# Fitting a nanobody to a TonB family protein

How does a binder grip a surface that is part oily and part charged? On this TonB family protein from Cystobacterineae, a helical stretch mixes valine and methionine with arginine and lysine, beside a short strand and an acidic loop. A nanobody has to cover the hydrophobic groups while accommodating the charges.

The target sequence: MWIPTLVLCVLSATAEVPVTPPVPLEAPPPVLPAHVPPPEIPATVLLRVTIDTAGEVSHVEVRQTAGVHFDRAAMAAAVKWRFQPARRGDVPIEVRVDVPVTFVPPVHGHHLETVEASGHGP

The starting nanobody: DVQLVESGGGVVQPGGSLRLSCVASGYTDTLLYMGWYRQAPGKEREKVAHIRFSGRIYYADSAKGRFTISRDESKNTVYLQMNSLRPEDTAAYYCRADDVFGGRDYWGQGTLVTVSS

Every structure and binding outcome here is computed, not measured. Each trial alters the baseline, the best design so far. Substitutions are always in the binder, and numbering runs sequentially along each chain, without an antibody scheme.

## Along the strand and the acidic loop

L32, in the binder's CDR1 loop, rests against the target's V57, S58 and V79. Which way, if any, does L32→F move predicted binding? Downward. The variant has no reliable pose, perhaps because a rigid ring fits poorly where the branched leucine sits.

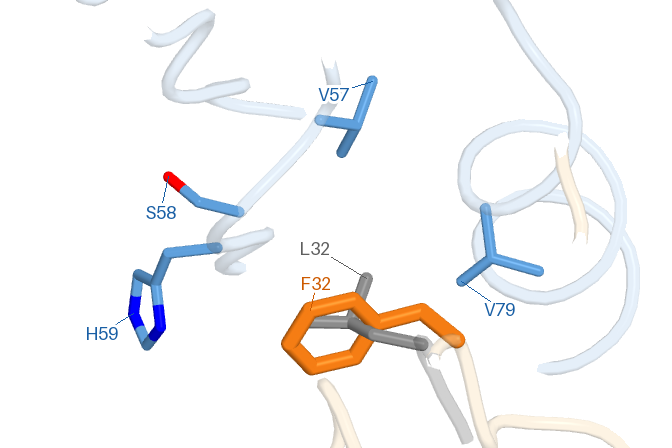
L32→F near the target's V57, S58, H59 and V79, with the old side chain gray, the new one orange and target residues blue. The close-ups each come from a single predicted structure, whose polar contacts are dashed; the discussion ignores those that don't recur across predictions.

R52, in CDR2, forms a salt bridge with the target's E56 and a hydrogen bond to the backbone of V57. Does R52→D make the binder less effective? Yes, far less in the prediction, and no convincing pose emerges. Aspartate cannot donate that hydrogen bond, and it probably brings negative charge too near E56.

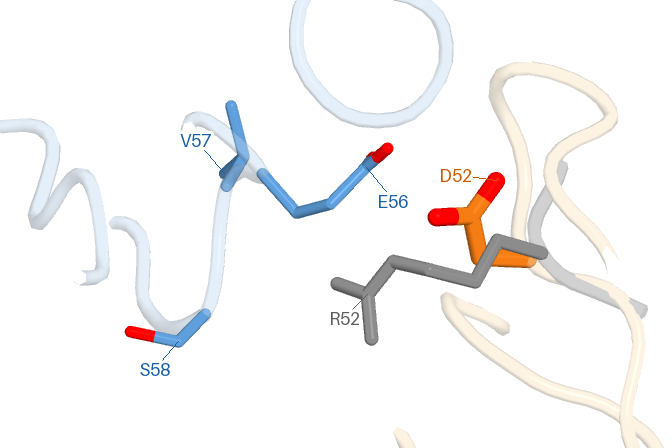
R52→D laid onto the earlier design's pose, with the target's E56, V57 and S58.

## Around the helix and its edges

F53, also in CDR2, only grazes the target's V79 and K80. What does F53→S do to predicted affinity? It raises it, and this variant becomes the baseline. Serine sits against V79, while the binder's T30 picks up the target's A76 and its V100 picks up M75. Shedding an underused hydrophobic ring may let these loops settle, although framework residue E73 loses its salt bridge to the target's K80.

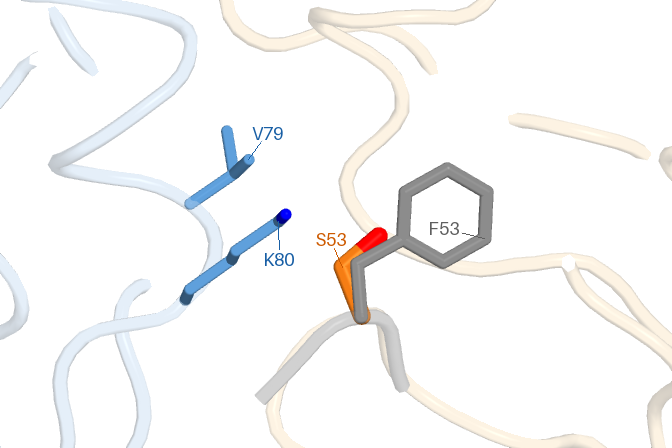
F53→S beside the target's V79 and K80.

S53→H replaces that serine against the target's V79, and comes with G103→N at a CDR3 position that has no steady contact. Would the pair bind any differently from the baseline? Yes, more strongly by prediction, so both carry forward.

H53 leans on the target's K80, and N103 just brushes H59. The binder's T30 gains a hydrogen bond to R72, its R52 bridges to the target's D52, and its F101 shifts from M75 to V68. Binder R56 loses a hydrogen bond to the backbone of the target's A54. Neither substitution can be credited separately.

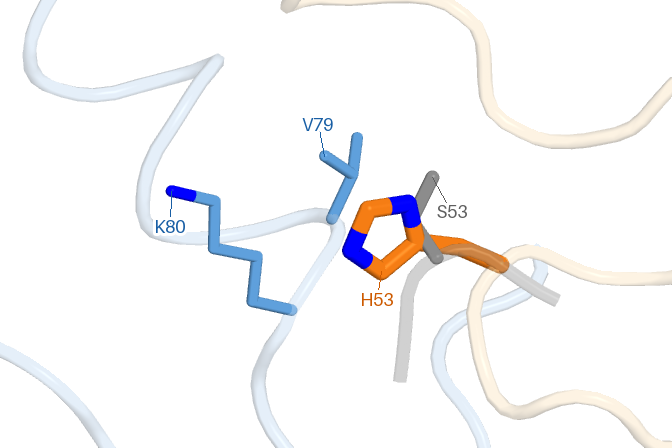
S53→H beside the target's V79 and K80.

Y27, in CDR1, lies against the target's R72. True or false: Y27→F changes predicted binding very little. False; it deteriorates sharply. F27 keeps no steady contact, and both the T30 hydrogen bond to the target's R72 and the R52 bridge to its D52 disappear. Only a hydroxyl is removed, which suggests that this group helps position the loop.

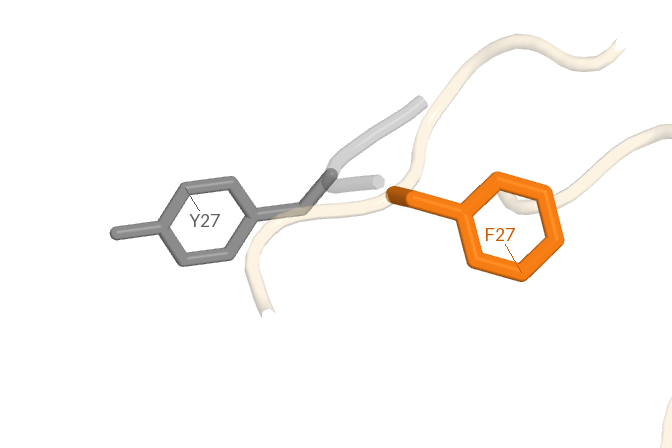
Y27→F with the old binder laid onto the new pose, where no target residue is close enough to draw.

D98, in CDR3, has no consistent contact with the target. True or false: the D98→R variant binds less tightly than the baseline. False; it is predicted to bind more tightly, and becomes the new baseline. R98 only skims the target's H59. Binder R56 gains contact with A54 but loses its salt bridge to E56, and binder R52 loses its bridge to the target's D52. These contacts do not explain the gain.

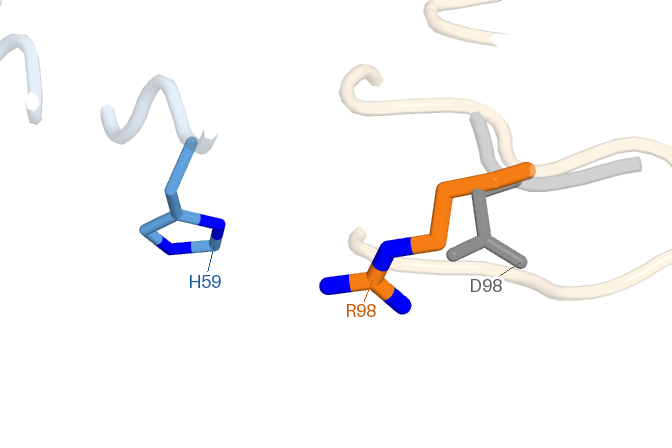
D98→R near the target's H59.

## The patch around the target's V57 and V79

The binder's L32 still spans the target's V57, S58 and V79. In what direction does L32→E move modelled binding? Steeply downward. Glutamate hardly reaches S58 and leaves both valines, though binder R52 regains its bridge to E56. A carboxylate is probably too costly to bury on this oily patch.

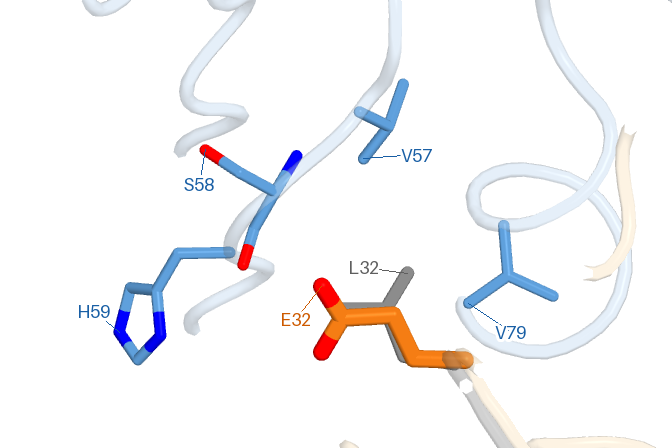
L32→E with the target's V57, S58, H59 and V79.

Does L32→P, replacing the same leucine on those three residues, render the binder less effective? Yes, predicted binding is much weaker, with no dependable pose. Proline is nonpolar, but it likely lacks the reach and may distort the backbone.

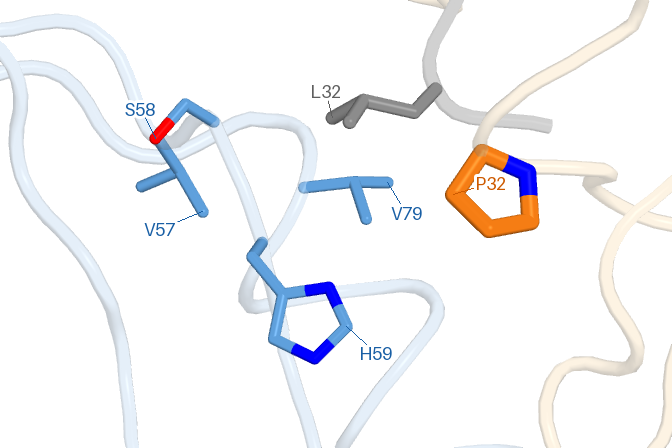
L32→P with the target's V57, S58, H59 and V79.

The binder's R52 now bonds to the target's V57 backbone and touches S58, while V100 in CDR3 nestles against V60, M75 and V79. What do R52→T and V100→M together do to predicted affinity? They lower it greatly, leaving the pose uncertain. Threonine may be too short for the hydrogen bond, or methionine too long for its niche; the trial cannot separate them.

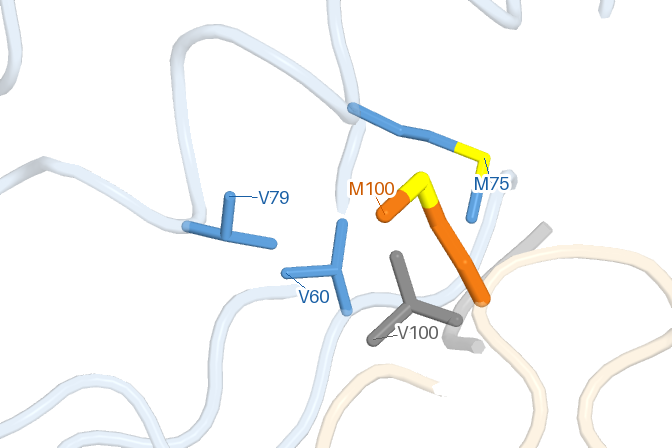
V100→M with the target's V60, M75 and V79.

## CDR1 and its neighbors on the helix

D29, in CDR1, makes a salt bridge with the target's R72 and touches A76. Would D29→F leave binding any different? Yes, much weaker as modelled, and without a trustworthy pose. An aromatic ring can stack on arginine, but here that apparently cannot replace the charge pair.

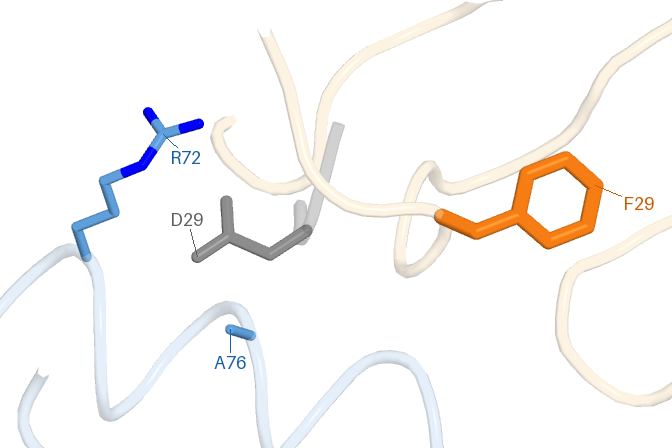
D29→F laid onto the earlier design's pose, with the target's R72 and A76.

L32→Y replaces the leucine on the target's V57, S58 and V79, while H53→P replaces the histidine on K80. True or false: together they change predicted binding very little. False; it falls a long way.

Y32 touches S58 and hydrogen-bonds to its backbone but abandons both valines, and P53 contacts V79 and K80. Binder R52 trades its V57 hydrogen bond for a bridge to the target's D52, and binder R56 leaves A54. The lost valine contacts fit the other results at position 32, though proline may share the blame.

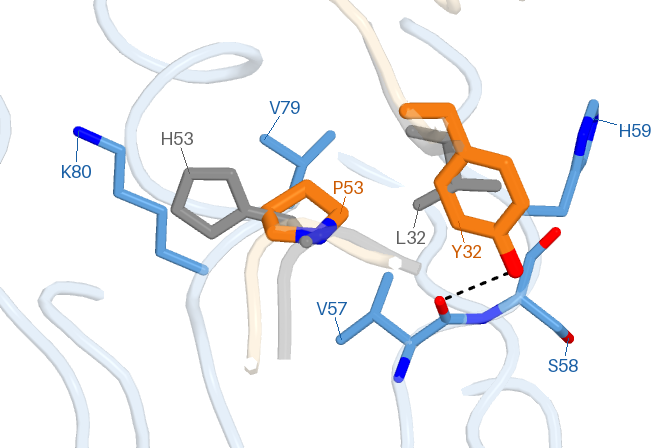
L32→Y and H53→P with the target's V57, S58, H59, V79 and K80.

T30, in CDR1, hydrogen-bonds to the target's R72 and fits against R72, M75 and A76. True or false: the T30→I variant binds less tightly. True, far less tightly in the prediction, which finds no reliable pose. Isoleucine keeps the branching but swaps the hydroxyl for extra bulk, probably costing both the hydrogen bond and the fit.

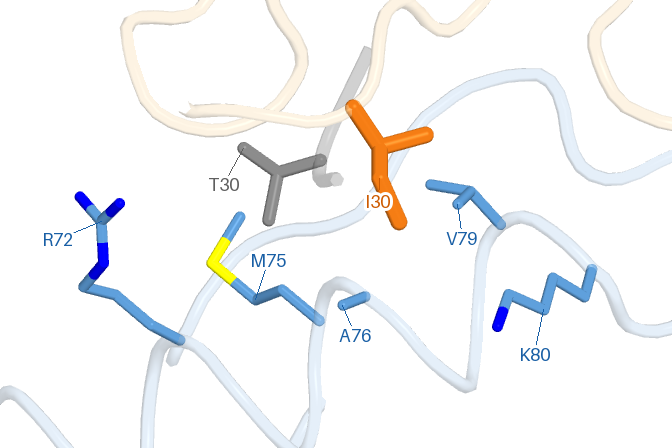
T30→I with the target's R72, M75, A76, V79 and K80.

## The target's R72 and the surrounding surface

F101, in CDR3, covers the target's V68 and R72. Where does F101→I move predicted binding? Far downward. Isoleucine contacts M75 instead, while the binder's Y27 and T30 both lose hydrogen bonds to R72, and T30 stops resting against it. The flat ring may hold that arginine where CDR1 can reach it.

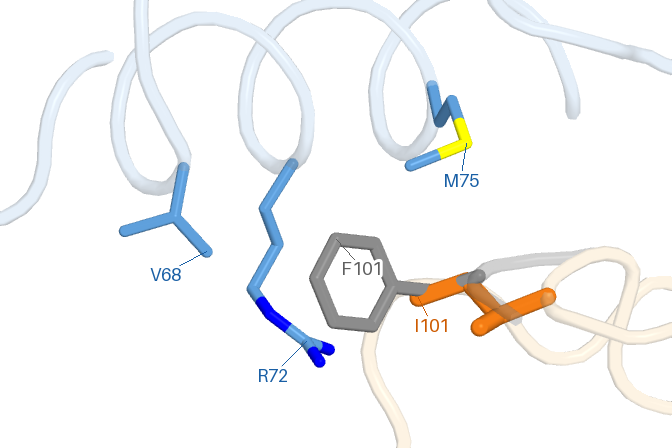
F101→I with the target's V68, R72 and M75.

Does F101→P, replacing the same ring on V68 and R72, make the binder less effective? Yes, by a wide predicted margin, and the pose is unresolved. Proline offers no aromatic face and may also bend CDR3 out of shape.

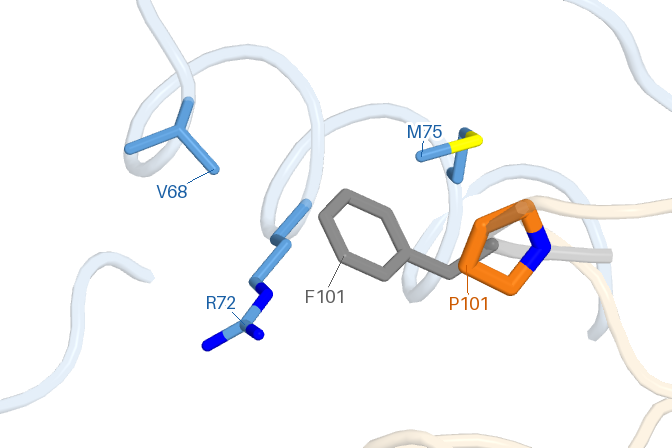
F101→P with the target's V68, R72 and M75.

Back at the aspartate that pairs with the target's R72 and touches A76, what does D29→L do to computed affinity? It lowers it severely, with no credible pose. Leucine has a similar branched outline but no charge, suggesting that shape alone is insufficient.

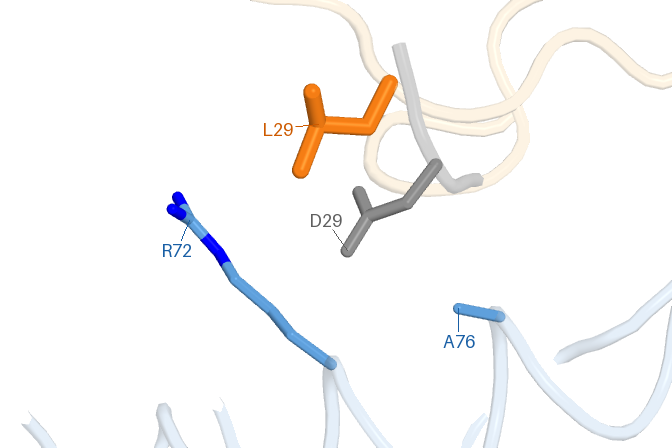
D29→L with the target's R72 and A76.

Would D29→Q, a polar replacement for that salt-bridging aspartate, bind any differently? Yes, it is expected to bind far more weakly, again without a settled pose. Glutamine can hydrogen-bond but is longer and neutral. The missing negative charge, common to all three replacements, is the likeliest cause.

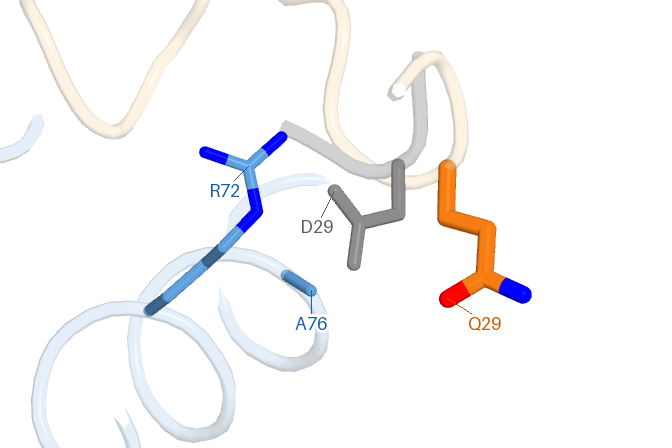
D29→Q laid onto the earlier design's pose, with the target's R72 and A76.

## On either side of the target's V79

L32→F replaces the leucine on the target's V57, S58 and V79, and V100→D replaces the valine on V60, M75 and V79. True or false: this pair barely changes predicted binding. False; it deteriorates greatly, and no firm pose appears. L32→F was already unfavorable alone on the starting design, and a charge in the hydrophobic niche of V100 plausibly adds to the damage.

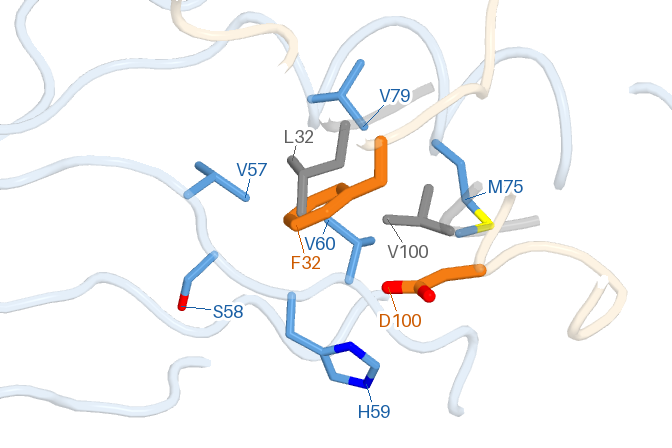
L32→F and V100→D with the target's V57, S58, H59, V60, M75 and V79.

## What this surface asks of a binder

The best design carries F53→H, D98→R and G103→N. It has a confidently modelled interface and is predicted to bind far better than the starting nanobody.

Its sequence: DVQLVESGGGVVQPGGSLRLSCVASGYTDTLLYMGWYRQAPGKEREKVAHIRHSGRIYYADSAKGRFTISRDESKNTVYLQMNSLRPEDTAAYYCRARDVFGNRDYWGQGTLVTVSS

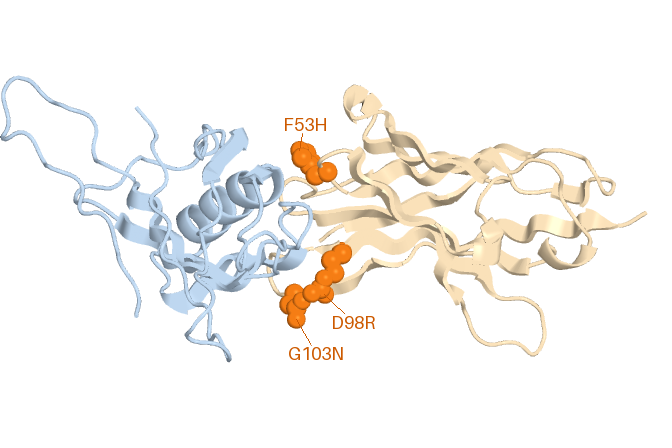
The final complex, with the target pale blue, the binder pale orange and side chains that differ from the start as orange spheres.

The predictions favor surrounding the target's R72 with four binder residues: a tyrosine with its hydroxyl at 27, an aspartate at 29, a small hydrogen-bonding threonine at 30 and an aromatic ring at 101. On the hydrophobic patch of V57, V60, M75 and V79, they favor compact aliphatic side chains, leucine at 32 and valine at 100, though 100 was changed only alongside other positions. Binder R52 supplies a long hydrogen-bond donor to the V57 backbone, with S54 and R56 meeting the target's E56.

The modelled gains come from positions that began with little contact: 53, where a polar residue seems to suit, and 98, with 103 untested alone. The changes to avoid, by these predictions, are rings, proline or negative charge at 32, an acid at 52, a neutral residue at 29, and loss of the hydroxyls or the aromatic face around the target's R72.